User: The target is an MPN domain-containing protein from Methanothermobacter.

Target sequence: MYPMGLVEKIFALAGFKPVRRVVVDSEVMDEVLEIARRSHPHEFAALLEGRQEGEVLHVTGLIFLPSETSDEGAVMDVLMLPPFTGAVGSVHSHPGPVNLPSAADLHFFSKNGLFHLIIAHPYTMETVAAYTRNGDPVDFEVVP

Starting antibody Fv: VH: QITLKESGPTLVKPTQTLTLTCTVSGFSVTKKIVHWIRQPPGKALEWLGVIGQGAVTKYNAAFMSRLTITKDNSKNQVVLTMNNMDPVDTATYYCARFIGTTGIFEYWGQGTLVTVSS VL: DIQMTQSPSSLSASVGDRVTITCKASQDIDDFLAWYQQKPGKAPKLLIYDASTRQTGVPDRFSGSGYGTDFTFTISSLQPEDIATYFCQQGFESPYTFGQGTKLEIK

The predicted pose of the binder on its target:
Amino acid sequence: MYPMGLVEKIFALAGFKPVRRVVVDSEVMDEVLEIARRSHPHEFAALLEGRQEGEVLHVTGLIFLPSETSDEGAVMDVLMLPPFTGAVGSVHSHPGPVNLPSAADLHFFSKNGLFHLIIAHPYTMETVAAYTRNGDPVDFEVVP
Amino acid sequence: QITLKESGPTLVKPTQTLTLTCTVSGFSVTKKIVHWIRQPPGKALEWLGVIGQGAVTKYNAAFMSRLTITKDNSKNQVVLTMNNMDPVDTATYYCARFIGTTGIFEYWGQGTLVTVSS
Amino acid sequence: DIQMTQSPSSLSASVGDRVTITCKASQDIDDFLAWYQQKPGKAPKLLIYDASTRQTGVPDRFSGSGYGTDFTFTISSLQPEDIATYFCQQGFESPYTFGQGTKLEIK
């Protein structure tokens, strides 16, 4: 049995390594917090644009989705990410104070990137939570 | 320099509540995730739970009915509370931190042994 | 929960020997696997992460390999200071789970 499978070899050839740090531009964080506040009490959702340089995932922008649907399915209207989009994850807001993912959120996270933000009311850094594709809490840094 | 240090009682009687404090330096508990892990003598390590940004918690289902993890941002501390202690809960308790998205524990406290006995 | 089965539970070897320890996950965990060294009364020390990447400052006699469910940890030439318990840990999903350890002694 090989220590490295075909999918792993393809990622190595493309220069991808396991992510050890996630860094989010402060402009991105400021924008998502402002959009969430403006959208209240409606949920806001977007994809996170970024790139991986070595072991660092750098979130550098937003990709806005055209769909604005019910509480249970805002991100579920995205059928799939386009190839080569630069999307690395997602962000969405909750109109209540709870920043835990729903079952629908967990399903979406598992299919749509490495890094996911939930921003709960009142939409400050204290109510931001970040998750892996498996829905586990994960660290990140905000940089200017 | 990242450091974590556990403090609290070393002896607890059965049925009592254990409270342990993890004091950290080199990072802020406001922004970073801290885990609690324990090791019963001679046995495997057991992950207990985690507290992250926004005070979001996740607990190992085996312990969640009696486990609470909180943080005090002003003191840069994370607090473990475990109710209804039993002699089988005798263990060394660690706070720890992993980096990135892979769940690998790079930084560990020195650990504190908690003995549960009459 | 992902169960980590480690073997052997104990091992005696001579200085200079090649030592091999294995770890099996109950489901595919890709390469989200770490190896730790723990000496009595001390916290675990990370040696290998992502199945095969050596942590900074760890001597190159320590190595790891594997992907999916089967993982191997190797000490290429055992040294006296390597007396410790070694264990694996999966970082794929919570609850993060650990092997029961391999106690390594030198004859």

Model: Every structure and binding outcome here is a computer prediction, not a measurement.

User: Numbering each chain sequentially, what does VH K31Y do?

Model: VH Lys31, in CDR-H1, has no assignable contacts because the starting Fv cannot be placed reliably on the target. Predicted affinity increases, and the mutant becomes the incumbent. VH Tyr31 rests against the target's Met125, whose nonpolar side chain probably suits an aromatic ring better than a charged lysine.

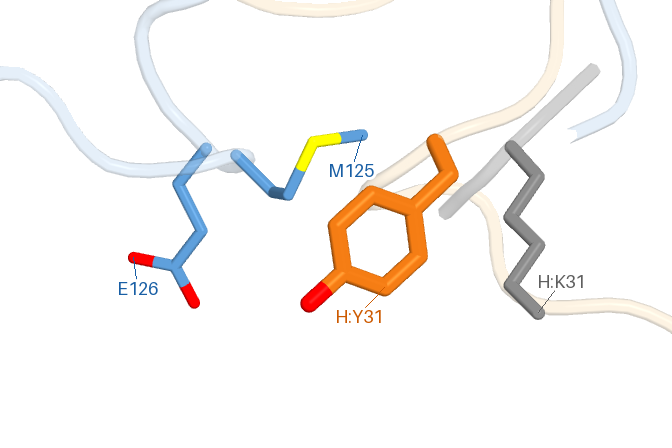
VH K31Y is shown with the old side chain gray, the new one orange, and target Met125 and Glu126 blue. Here and below, any dashes link polar atoms that lie close in one sampled model; some don't hold up in repeat predictions, and the text doesn't count them.

User: What about VL F32Y?

Model: VL Phe32, in CDR-L1, only grazes the target's Pro18. Predicted affinity is about the same, so the incumbent stays. The tyrosine sits more fully against that proline, and VH gains hydrogen bonds to the target's backbone, but VH Ile33 loses contact with target Pro137. These changes may offset one another.

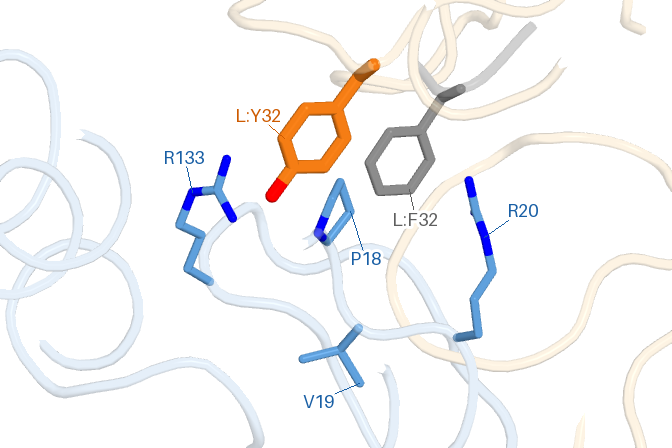
VL F32Y appears with target Pro18, Val19, Arg20 and Arg133.

User: And VH K58I?

Model: VH Lys58, in CDR-H2, forms a salt bridge with the target's Asp136 and lies against its Pro137. Predicted affinity decreases sharply, and lysine is kept. The mutant has no dependable binding geometry, plausibly because isoleucine cannot pair with the aspartate's charge.

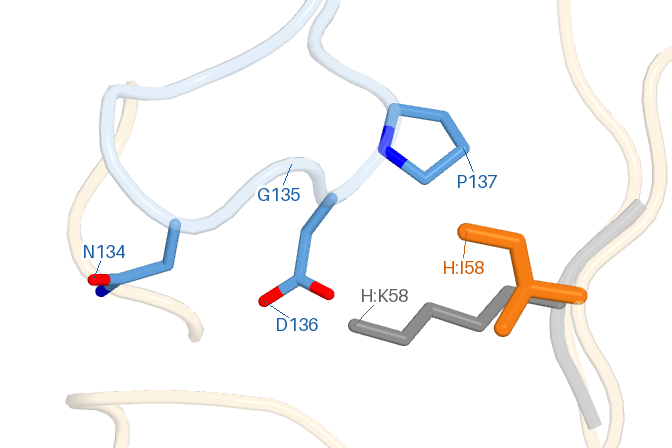
VH K58I is drawn beside target Asp136 and Pro137.

User: How does VH K58M/T102Y with VL S94K fare?

Model: Besides the VH Lys58 salt bridge, this involves VH Thr102 in CDR-H3, which touches target Arg20, and VL Ser94 in CDR-L3, which hydrogen-bonds to target Asp136. Predicted affinity is far lower, so none is retained. No reliable complex emerges. Losing the salt bridge again is a reasonable suspect, but the mutations' effects cannot be separated.

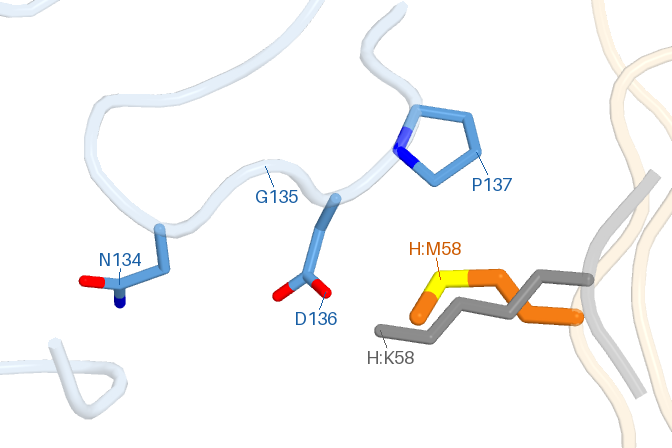
VH K58M is shown with target Asn134 through Pro137.

User: What happens with VH I33A/Q53R/V56I?

Model: VH Ile33, in CDR-H1, covers target Pro137, Val138 and Asp139, and its backbone bonds to that aspartate. In CDR-H2, VH Gln53 bonds to the target's Met125 backbone and touches its Val128 and Phe140, while VH Val56 meets target Leu100 and Tyr131. Predicted affinity decreases greatly, leaving the incumbent in place. Larger side chains at VH 53 and 56 might crowd the interface, but there is no trustworthy structure to check.

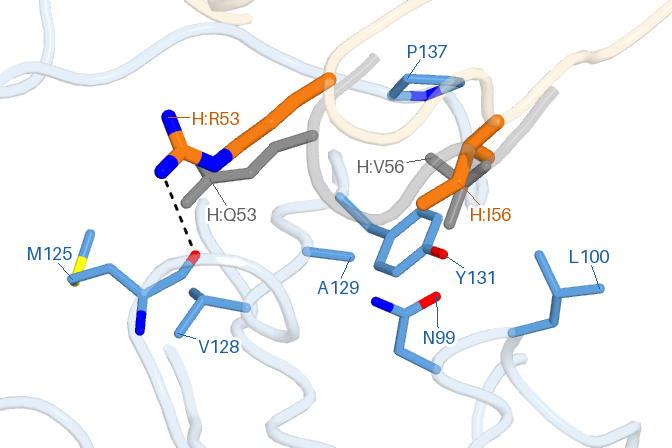
VH Q53R/V56I appears with target Leu100, Met125, Val128 and Tyr131.

User: And VH Q53F?

Model: This replaces the glutamine that bonds to the target's Met125 backbone. Predicted affinity is much lower, and glutamine stays. The complex is too uncertain to interpret, though phenylalanine's bulk and lack of a hydrogen-bonding side chain could both matter.

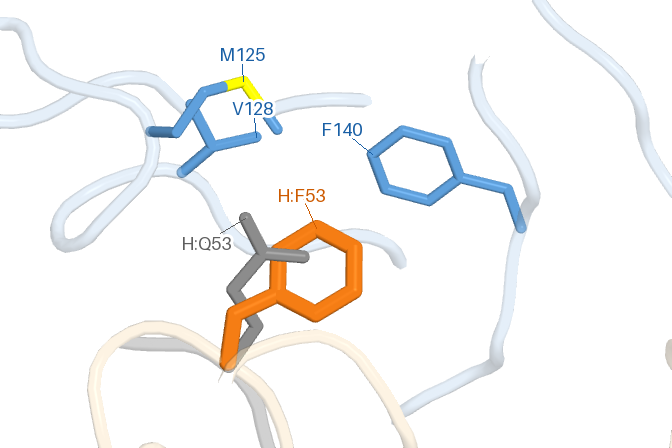
VH Q53F is drawn with target Met125, Val128 and Phe140.

User: What does VH I33A do alone?

Model: It trims the side chain lying across target Pro137 to Asp139. Predicted affinity is higher, making this the incumbent. VH Ala33 keeps the backbone bond to target Asp139. VH Gln53 loses contact with target Val128, but the VH Gly54 backbone gains hydrogen bonds to target Asn99 and Val128. The smaller residue may let CDR-H2 settle against the target. The earlier triple mutant's loss therefore probably involves VH Q53R, VH V56I or the combination.

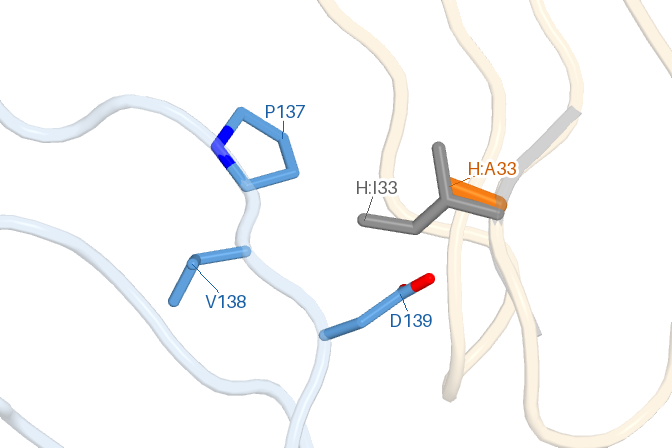
VH I33A is shown beside target Pro137, Val138 and Asp139.

User: What about VH K32R/G52F with VL F92D?

Model: VH Lys32, in CDR-H1, touches the target's Asp139 and bonds to its Phe140 backbone. VH Gly52, in CDR-H2, has no consistent contact, and VL Phe92, in CDR-L3, just brushes target Asn134. Predicted affinity increases greatly, and all three mutations enter the incumbent.

The Fv shifts on the target. VH Arg32 forms a salt bridge with the target's Asp139 and touches its Glu141, VH Phe52 covers target Pro137 to Asp139, and VL Asp92 pairs with target Lys9. VH Tyr31 also reaches target Val142, while VH Gln53 gives up its bond to target Met125. Charge pairing may help, as may a ring covering the stretch vacated by VH Ile33, but no single mutation can take the credit.

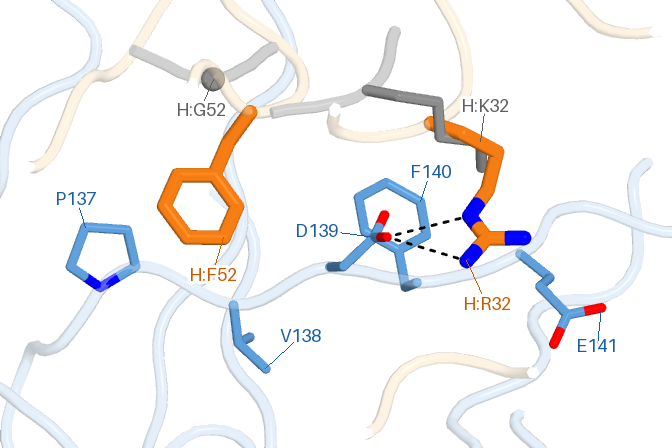
VH K32R/G52F appears with target Pro137 through Glu141.

User: How does VH G54L fare?

Model: VH Gly54, in CDR-H2, bonds through its backbone to target Asn99 and Val128. Predicted affinity decreases steeply, so glycine remains. The mutant cannot be positioned with confidence. Such a close backbone approach probably leaves no room for leucine.

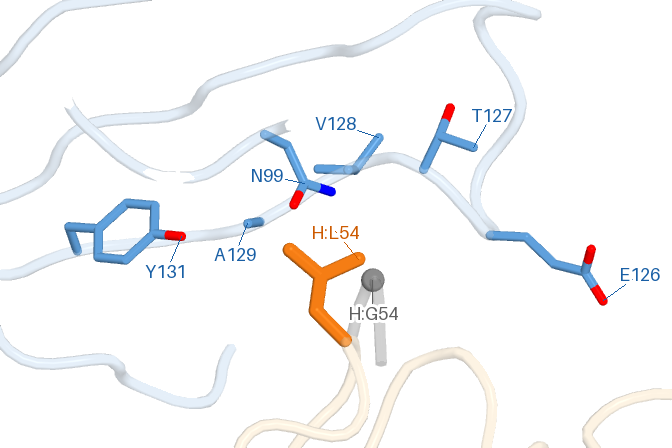
VH G54L is drawn with target Asn99, Val128 and their neighbours.

User: And VL S94Q?

Model: In the current incumbent, VL Ser94 no longer has a lasting target contact. Predicted affinity is essentially unchanged, and serine stays. Glutamine finds no steady partner either, which likely explains the tolerance.

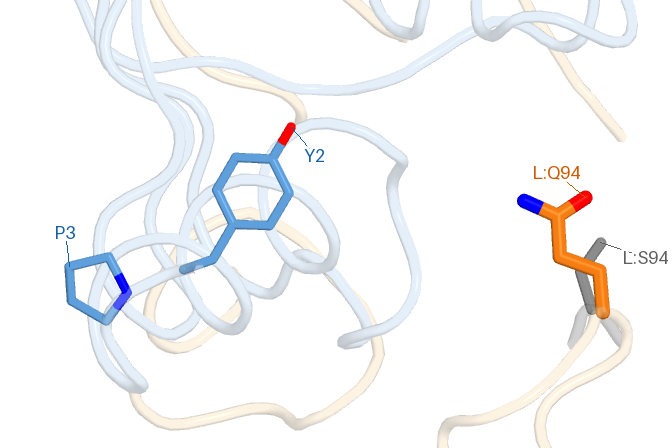
VL S94Q is shown with target Tyr2 and Pro3.

User: What does VL D92Y do?

Model: VL Asp92 makes a salt bridge with target Lys9. Predicted affinity holds about level, and the incumbent stands. Tyrosine loses the bridge and only skims target Val7 and Glu8. That bridge seems dispensable, perhaps because VL Asp30 also pairs with the lysine.

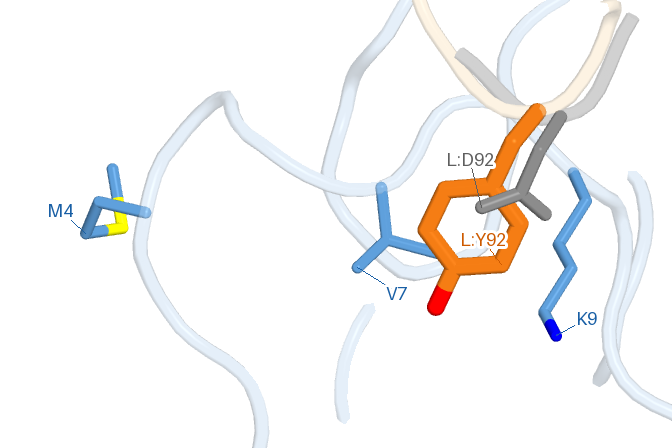
VL D92Y appears with target Met4, Val7 and Lys9.

User: What about VH G54Y?

Model: This again replaces the glycine bonded to target Asn99 and Val128. Predicted affinity is far lower, and the mutation is dropped. As with leucine, no convincing complex forms in the model, suggesting that the loop needs glycine's small size or backbone flexibility.

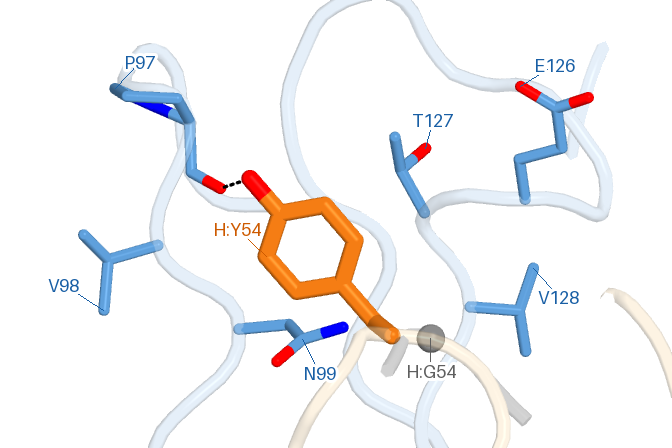
VH G54Y is drawn with target Pro97 to Asn99 and Glu126 to Val128.

User: And VL D30T?

Model: VL Asp30, in CDR-L1, supplies the other salt bridge to target Lys9. There is little change in predicted affinity, so aspartate stays. Threonine makes no persistent contact. Either VL aspartate appears replaceable while the other remains, although these mutants do not test losing both.

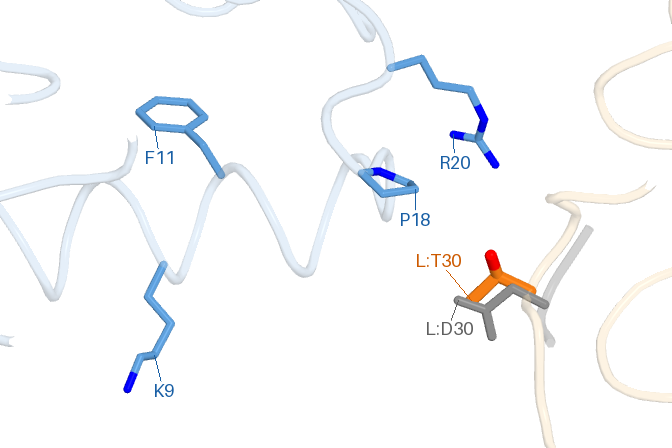
VL D30T is shown with target Lys9, Phe11, Pro18 and Arg20.

User: What happens with VH G100S?

Model: VH Gly100, in CDR-H3, lightly contacts target Arg20, Arg21, Asp139 and Glu141. Predicted affinity decreases sharply, and glycine is retained. Serine bonds to the target's Arg20 backbone, but the Fv moves. VH Thr101 loses its backbone pairing with that arginine, and target Asp139 loses packing from VH Arg32 and its bond to VH Ala33, while gaining packing from VH Gln53. The new contacts apparently cannot repay the disruption.

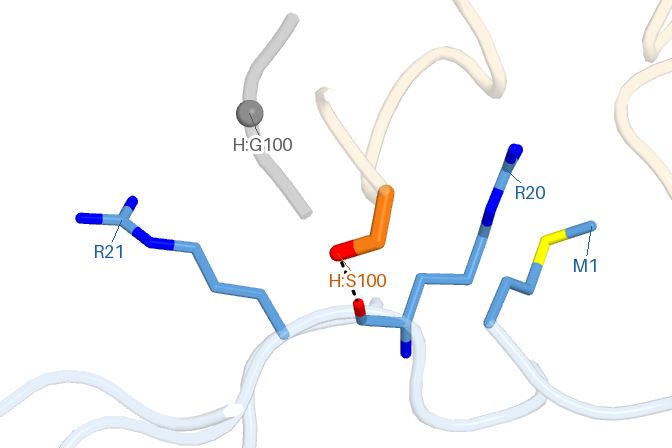
VH G100S appears with target Met1, Arg20 and Arg21, with the old binder overlaid on the new pose.

User: How does VH I99L fare?

Model: VH Ile99, in CDR-H3, has no stable contact with the target. Predicted affinity is about the same, so isoleucine stays. Leucine makes none either, and probably serves equally well as a similarly sized hydrophobic residue.

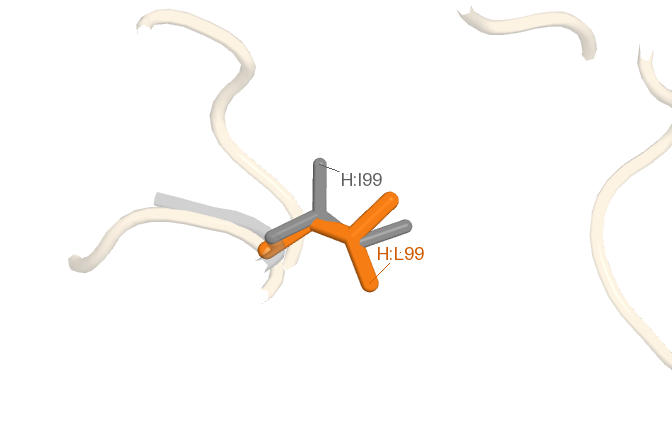
VH I99L is shown with no target residue near enough to draw.

User: Which design is best overall?

Model: The incumbent carrying VH K31Y/K32R/I33A/G52F and VL F92D. Its predicted affinity is far higher than the starting Fv's, and its interface is confidently modelled.

Its sequence: VH: QITLKESGPTLVKPTQTLTLTCTVSGFSVTYRAVHWIRQPPGKALEWLGVIFQGAVTKYNAAFMSRLTITKDNSKNQVVLTMNNMDPVDTATYYCARFIGTTGIFEYWGQGTLVTVSS VL: DIQMTQSPSSLSASVGDRVTITCKASQDIDDFLAWYQQKPGKAPKLLIYDASTRQTGVPDRFSGSGYGTDFTFTISSLQPEDIATYFCQQGDESPYTFGQGTKLEIK

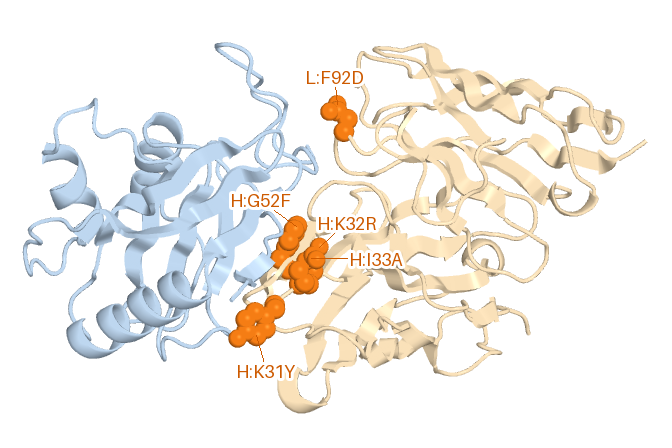
The whole complex shows the target in pale blue, the binder in pale orange, and side chains that differ from the start as orange spheres.

User: What does this target want from a binder?

Model: The predictions favor aromatic rings at VH 31, against target Met125 and Val142, and at VH 52, over target Pro137 to Asp139, together with a small residue at VH 33 and arginine at VH 32 to pair with that aspartate. The evidence for VH 32 and 52 comes only from a combined mutant.

They also favor keeping polar VH Gln53 for hydrogen bonding and compact, nonpolar VH Val56 against target Leu100, though the valine is never changed alone. The target's Arg20 is held by the backbones of VH Thr101 and Thr102, by acidic VL Asp31 and Asp50, and by a ring at VL 32. Its Lys9 pairs with VL Asp30 and Asp92, neither individually essential.

The predictions argue against replacing glycine at VH 54 or 100, where even an added hydrogen bond can come at too high a price, and against phenylalanine at VH 53. Nonpolar replacements for VH Lys58 are also disfavored, although its salt bridge is seen only before the Fv shifts.